Side-chain changes in a minibinder against a Pyrobaculum DNA polymerase beta domain protein

The target is the DNA polymerase, beta domain protein region, from Pyrobaculum.

Target sequence: MTDVLLKALAQWRELATTVARAVKEVRPDAEVYVVGGAAESRLTVLSDIDIAVVLPEEPSREEAVGIIEEIFRRAEELGLPLYVPVEIHVVGPQGFQKLTRRGKAVKLSG

Starting binder sequence: MKYTTKELFDILIKYFEENEITDADKLINELEELAYEYPDNDNKLLRLAYYVAAGAKGEIEPEKAKKDILELLRKFKNQ

Here is the predicted structure of the unmutated complex.
Amino acid sequence: MTDVLLKALAQWRELATTVARAVKEVRPDAEVYVVGGAAESRLTVLSDIDIAVVLPEEPSREEAVGIIEEIFRRAEELGLPLYVPVEIHVVGPQGFQKLTRRGKAVKLSG
Amino acid sequence: MKYTTKELFDILIKYFEENEITDADKLINELEELAYEYPDNDNKLLRLAYYVAAGAKGEIEPEKAKKDILELLRKFKNQ
Repeated sequence: MTDVLLKALAQWRELATTVARAVKEVRPDAEVYVVGGAAESRLTVLSDIDIAVVLPEEPSREEAVGIIEEIFRRAEELGLPLYVPVEIHVVGPQGFQKLTRRGKAVKLSG
Repeated sequence: MKYTTKELFDILIKYFEENEITDADKLINELEELAYEYPDNDNKLLRLAYYVAAGAKGEIEPEKAKKDILELLRKFKNQ
């Protein structure tokens, strides 16, 4: 049990770090946070990893979708595993407020 | 909204089971269009487009890309 938990914890941090690096390479002006269940739970299921990519201004849907695609492409080049259940939310300050209304956010990039 | 999430992924599974990836650019565009039409699944659909692109560029073997796409689709359907 303990060894399984330690592996899941290490895996989770590495995955989040990989995504954060990908985000900064695609949009250096973005701030990156872990939000939702992953920010609040110990080590559940990787499907619970929600990443908020916060731009200076609210993106259009077309811009957000394009940035998500570029982030996934770059994250795979950096080693993102095939089955990582990562949800990437490209938002502005108002969208970020909505994502964090009922939960915590843990900043990944400075 | 035309299909439920489950129906959407069932359709995609059958498509990839029955077809080879022969026109990657067209398929990538169709997956991107689906991401616009199905916002609750946009991340999943864009991730599939990535694997189509990687297979077409030779960054992964095309048969492996197809296998990986099907594994992702089955995982998505069961979520």

Every structure and effect described here is a computed prediction rather than a measurement.

Mutant 1. Relative to the starting design, our current lead, the binder mutations p.Tyr36Lys, p.Asn43Gly and p.Lys75Glu weaken the predicted association. Neither binder can be placed reliably on the target, so contacts cannot explain the difference.

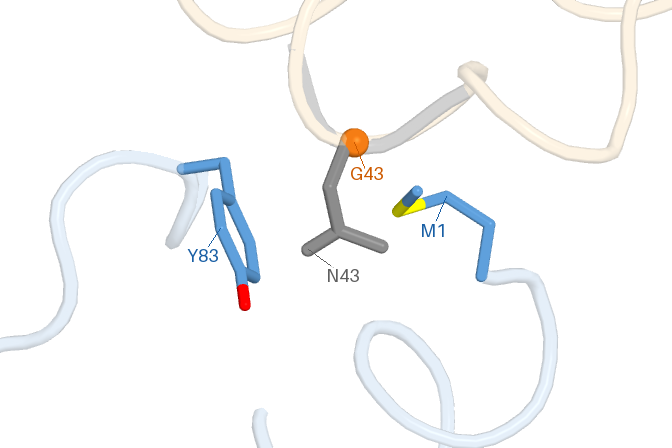
Binder p.Asn43Gly near target Met1 and Tyr83, with the old binder laid onto the new pose (old side chain gray, new orange, target blue). Here and below, any dashes link polar atoms that lie close in one sampled model; the text follows the consensus of the predictions, so the two can differ.

Mutant 2. Calculations indicate that p.Lys57Val disfavors complex formation. A positive charge in binder helix 3 gives way to a small branched hydrocarbon, but the binding geometry remains uncertain and offers no explanation.

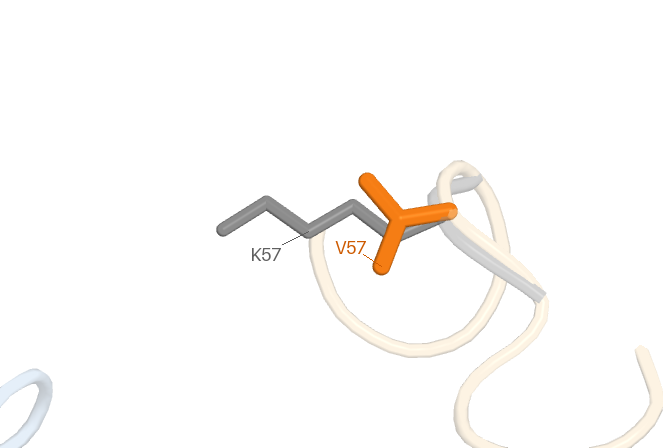
Binder p.Lys57Val, with the old binder laid onto the new pose and no target residue close enough to draw.

Mutant 3. With p.Ala35Tyr, p.Asp42Tyr and p.Tyr51Asp, the design is expected to bind worse than the current lead. These changes in helices 2 and 3 again yield no dependable pose, and we keep the starting design.

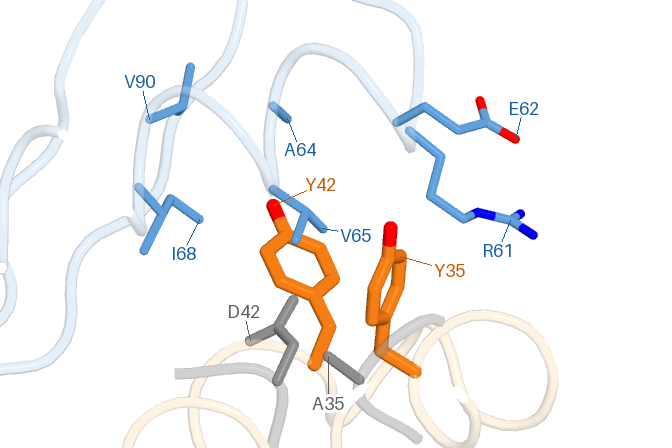
Binder p.Asp42Tyr and p.Ala35Tyr near target Arg61, Val65 and Ile68.

Mutant 4. The p.Asp42Ala, p.Leu46Phe and p.Lys57Val variant shows greatly improved predicted binding and becomes the current lead. A well-defined complex appears: binder Ala42 rests on target Val65, and binder Phe46 lies against Val65, Ile68, Glu69 and Phe72 of a target helix. A methyl group and an aromatic ring plausibly suit this largely nonpolar patch. Binder Val57 makes no consistent contact, although this comparison cannot divide the credit.

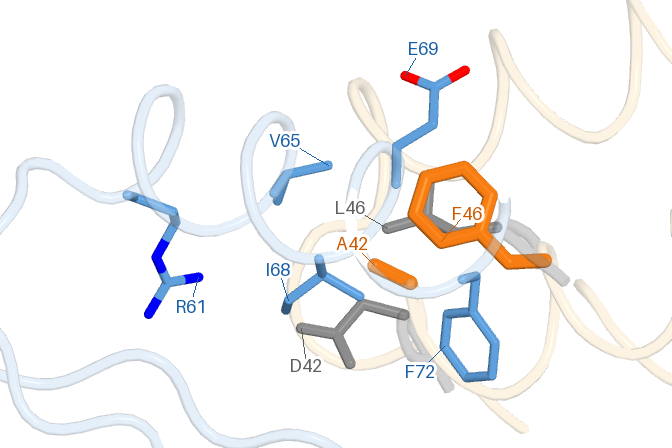
Binder p.Leu46Phe and p.Asp42Ala near target Val65, Ile68, Glu69 and Phe72.

Mutant 5. For p.Ala42Leu with p.Arg47Val, the computed binding outlook is strongly negative, and the pose becomes uncertain. In the lead, binder Ala42 touches target Val65, while binder Arg47 lies against target Phe72 and Pro85. Leucine may crowd the first site, or valine may be too short for the second.

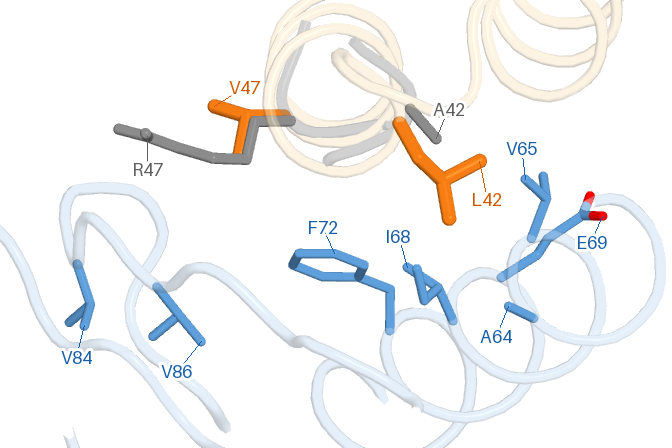
Binder p.Arg47Val and p.Ala42Leu, overlaid on the earlier pose, near target Val65, Phe72 and Val84.

Mutant 6. Relative to the current lead, p.Glu32Phe, p.Asp40Asn and p.Phe46Gly greatly weaken the modelled association, leaving no reliable pose. Replacing binder Glu32 removes a like charge near target Glu69, which might help. However, binder Asp40 gives up the charge that pairs with target Arg61, and the ring of binder Phe46 disappears, probably outweighing any relief.

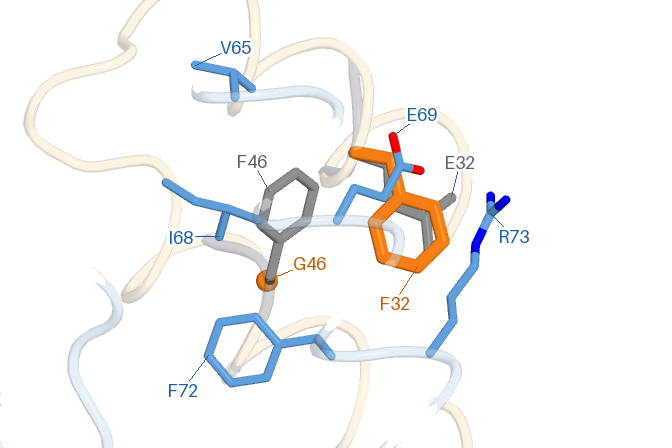
Binder p.Phe46Gly and p.Glu32Phe, overlaid on the earlier pose, near target Ile68, Glu69 and Phe72.

Mutant 7. Calculations indicate that p.Asn43Tyr with p.Phe46Trp strongly disfavors complex formation. In the lead, binder Asn43 touches target Phe72, Glu87 and Ile88 and hydrogen-bonds to the Ile88 backbone. The mutant has no settled placement. Tyrosine lacks the amide, and tryptophan may be too bulky against the target helix, so either could be responsible.

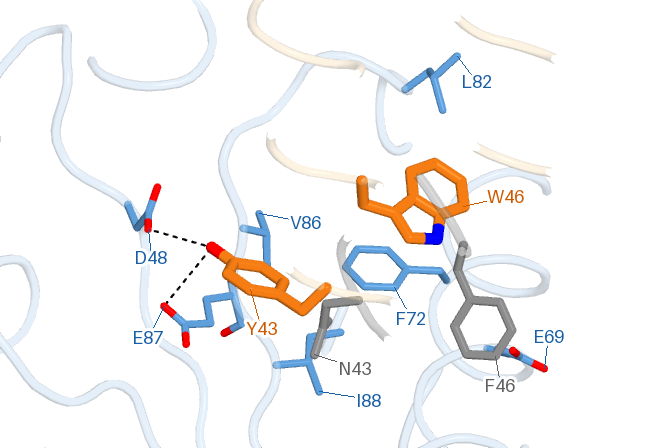
Binder p.Asn43Tyr and p.Phe46Trp near target Glu69, Phe72, Glu87 and Ile88.

Mutant 8. With p.Ala42Phe and p.Tyr51Val, the design is expected to bind far worse, and its pose is unclear. A large ring replaces the methyl group facing target Val65, while binder Tyr51 loses the ring that meets target Leu82 and Tyr83. Both crowding and lost packing are plausible.

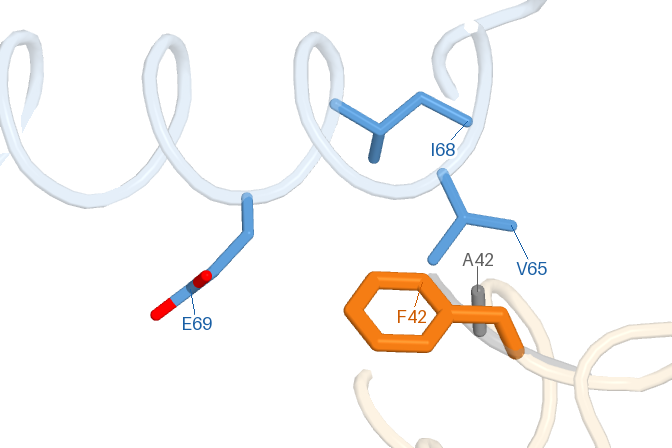
Binder p.Ala42Phe near target Val65, Ile68 and Glu69.

Mutant 9. The p.Arg47Met and p.Lys64Ser variant shows sharply reduced predicted binding and cannot be placed with confidence. In the lead, binder Arg47 touches target Phe72 and Pro85, whereas binder Lys64 has no regular partner. It is tempting to blame methionine, but the paired change does not establish that.

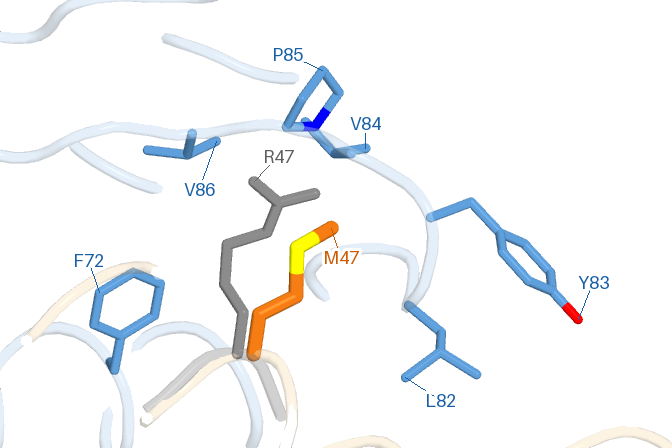
Binder p.Arg47Met, overlaid on the earlier pose, near target Phe72 and Pro85.

Mutant 10. For p.Phe46Asp alone, the computed binding outlook is strongly negative, and the defined pose is lost. This isolates binder position 46. A short carboxylate is presumably a poor partner for nonpolar target Val65, Ile68 and Phe72, and it may also repel target Glu69.

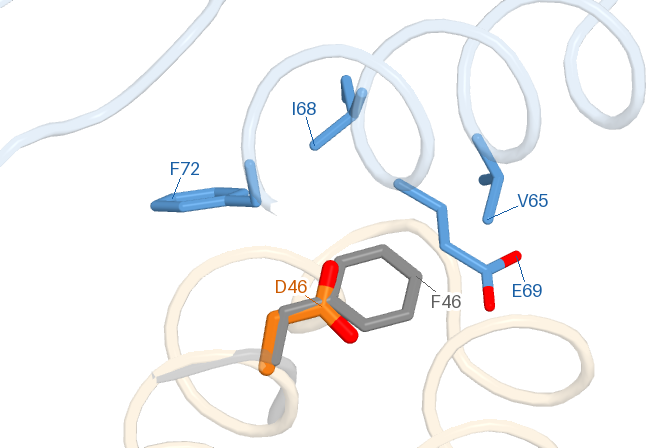
Binder p.Phe46Asp, overlaid on the earlier pose, near target Val65, Ile68, Glu69 and Phe72.

Mutant 11. Relative to the current lead, p.Asn43Gly and p.Glu59Tyr greatly weaken the predicted association and leave the geometry unresolved. Glycine removes the side chain that bonds to the target Ile88 backbone and tends to destabilize helices. Binder Glu59, in a loop, has no lasting contact in this lead, though its replacement may also matter.

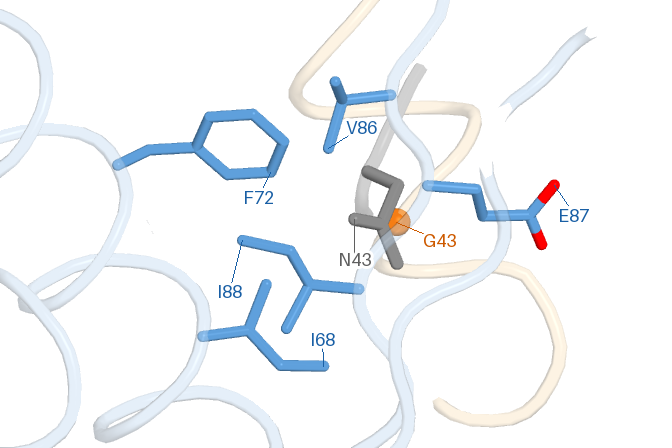
Binder p.Asn43Gly near target Phe72, Glu87 and Ile88.

Mutant 12. Calculations indicate that p.Tyr50Arg strongly favors complex formation, and it joins the current lead. Binder Tyr50, in helix 3, touches target Glu76 and Leu82 and bonds to the Leu80 backbone. Arginine instead lies against target Phe72 and Leu82 and bonds to the Val86 backbone; its long stem and hydrogen-bond-donating tip seem to suit this mixed surface. Binder Glu59 now engages target Pro81 and Leu82 as well. The gain comes despite lost contacts of binder Tyr36, Asn43 and Lys44 with target Glu62, Phe72 and Glu87, respectively.

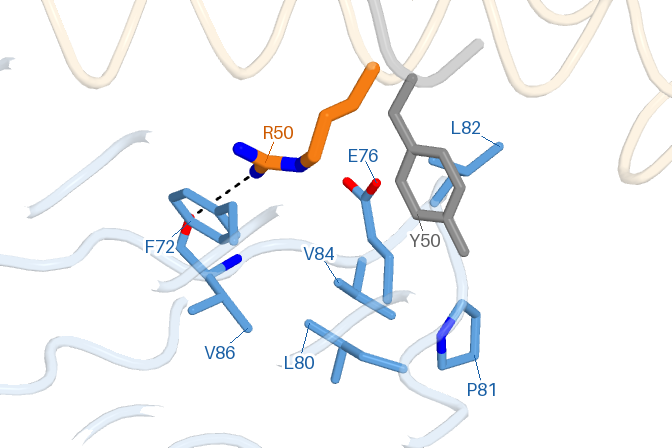
Binder p.Tyr50Arg near target Phe72, Glu76, Leu82 and Val86.

Mutant 13. With p.Glu59Val, the design is expected to bind worse. Binder Glu59 touches target Pro81 and Leu82 and hydrogen-bonds to the backbone of Leu82 and Tyr83. Valine keeps no steady contact, and binder Lys64 also loses touch with target Tyr83. The carboxylate probably helps secure this target loop.

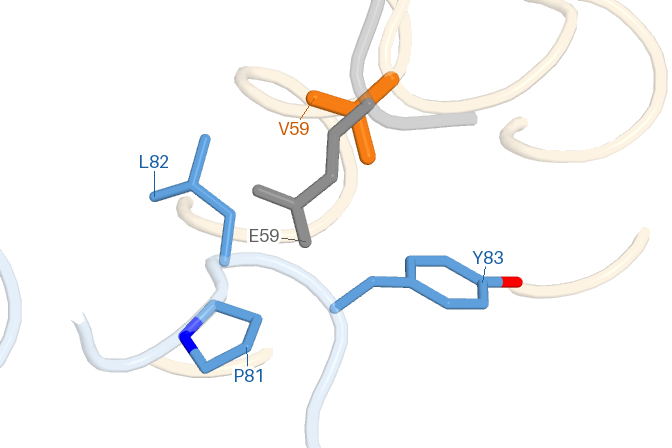
Binder p.Glu59Val near target Pro81, Leu82 and Tyr83.

Mutant 14. The p.Phe46Leu and p.Arg50Tyr variant shows greatly reduced predicted binding, with no dependable pose. Restoring tyrosine undoes an established gain, but mutant 4 has a clear pose with that same tyrosine and differs only at binder position 46. We infer that leucine cannot replace the ring against target Val65, Ile68 and Glu69.

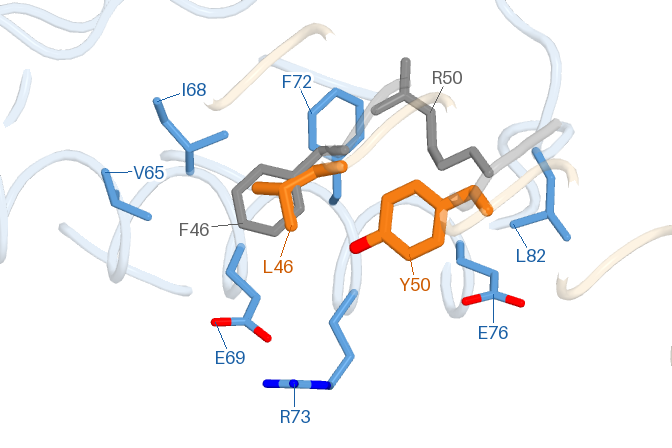
Binder p.Arg50Tyr and p.Phe46Leu near target Val65, Ile68, Phe72 and Leu82.

Mutant 15. For p.Tyr36Glu, p.Asn43Gly and p.Glu59Phe, the computed binding outlook is strongly negative, and placement becomes unreliable. In the lead, Tyr36 of binder helix 2 covers target Val65, Gly66 and Glu69 and hydrogen-bonds to the last, which a glutamate might repel. The other two mutations remove side chains that bond to target backbone, so all three are suspects.

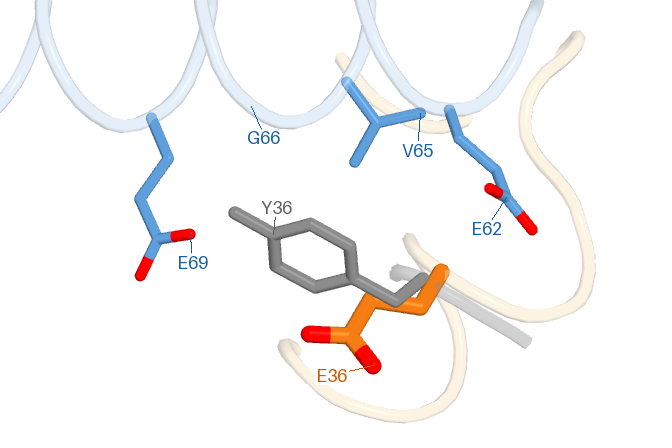
Binder p.Tyr36Glu near target Val65, Gly66 and Glu69.

Mutant 16. Relative to the current lead, which now carries Arg50, p.Asn43Gly and p.Glu59Tyr greatly weaken the modelled association. This time a pose survives. Binder Gly43 only grazes target Ile68, Glu87 and Ile88, binder Tyr59 touches target Pro81 and Tyr83, and neither keeps its predecessor's bonds to the target backbone. Binder Ala54 and Lys64 also part from the target loop. Gains elsewhere, including a salt bridge from binder Lys44 to target Glu87, apparently cannot compensate.

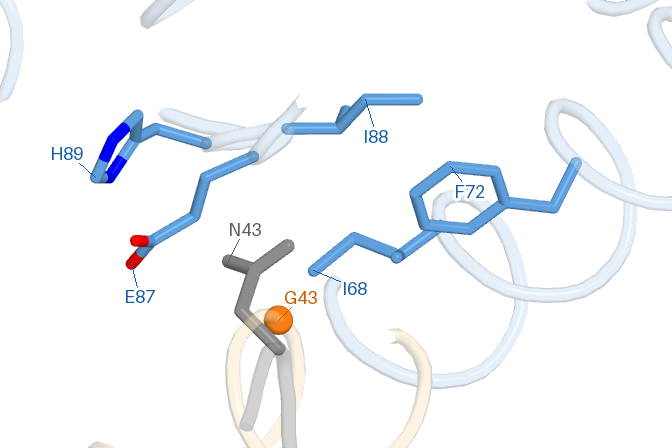
Binder p.Asn43Gly near target Ile68, Glu87 and Ile88.

Mutant 17. Calculations indicate that p.Arg47Met with p.Asp68Val favors complex formation, and both are carried forward. Binder Met47 keeps the contact with target Pro85 but gives up a salt bridge to target Asp48. Binder Val68, in helix 4, still touches target Tyr83 without the former hydrogen bond. Target Val84 gains a backbone bond from binder Arg50 and a contact with binder Tyr51. Nonpolar side chains may fit this loop better, though neither mutation is isolated. Recall that methionine fares poorly in mutant 9, with a different lead and companion mutation.

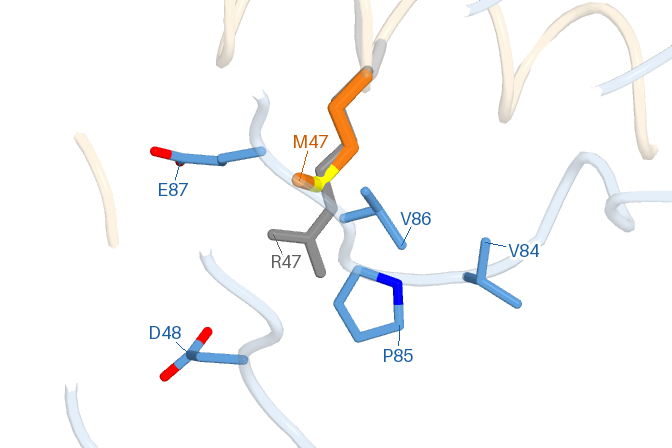
Binder p.Arg47Met near target Asp48, Val84 and Pro85.

Mutant 18. With p.Tyr36Glu, p.Phe46Leu and p.Ala54Ser, the design is expected to bind far worse, and no clear pose remains. Two rings that meet target Val65 and Glu69 are removed, and a polar hydroxyl is added where binder Ala54 touches target Leu82. Poorer nonpolar packing is a likely cause.

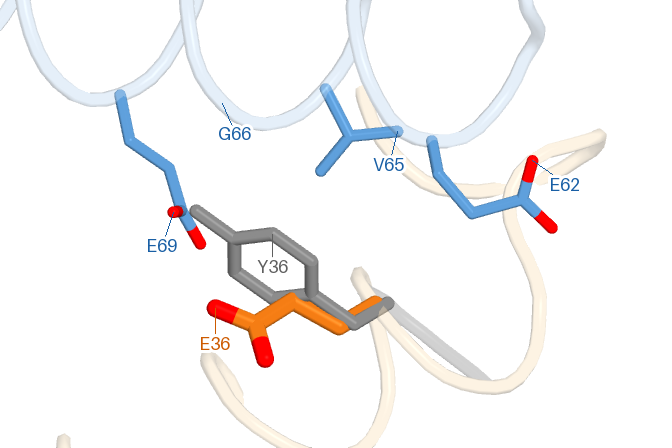
Binder p.Tyr36Glu near target Glu62, Val65, Gly66 and Glu69.

The best design overall is mutant 17, predicted to bind far better than the start, with a confidently modelled interface. It carries p.Asp42Ala, p.Leu46Phe, p.Arg47Met, p.Tyr50Arg, p.Lys57Val and p.Asp68Val.

Final binder sequence: MKYTTKELFDILIKYFEENEITDADKLINELEELAYEYPDNANKLFMLARYVAAGAVGEIEPEKAKKVILELLRKFKNQ

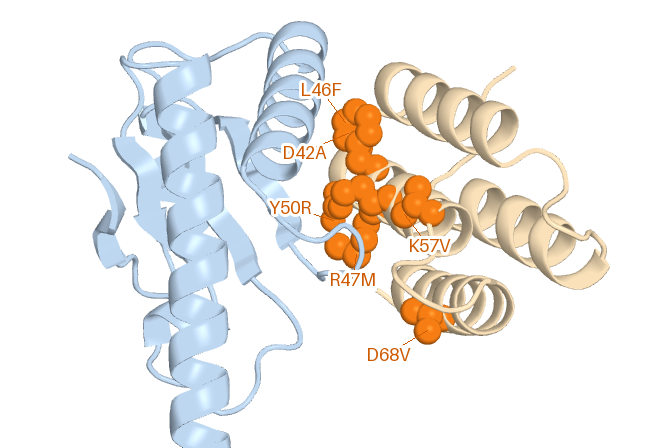
The final complex, with the target pale blue, the binder pale orange and side chains that differ from the start as orange spheres.

Against the target helix around Val65, Ile68 and Glu69, the predictions favor phenylalanine at binder position 46, accompanied by a small Ala42 and an aromatic Tyr36. Along the target loop and strand from Leu82 to Ile88, they favor binder side chains that hydrogen-bond to backbone: Arg50, Glu59 and Asn43. Binder Met47, Tyr51, Ala54 and Val68 add largely nonpolar packing on that loop, while binder Asp40, Lys44 and Lys75 pair with target Arg61, Glu87 and Asp48, respectively.

The evidence is most direct for binder positions 46, 50 and 59, where the predictions disfavor aspartate or leucine at 46, tyrosine at 50 and valine at 59. They also argue against bulk at 42, a charge at 36 and loss of the amide at 43, although those lessons rest only on combined mutations.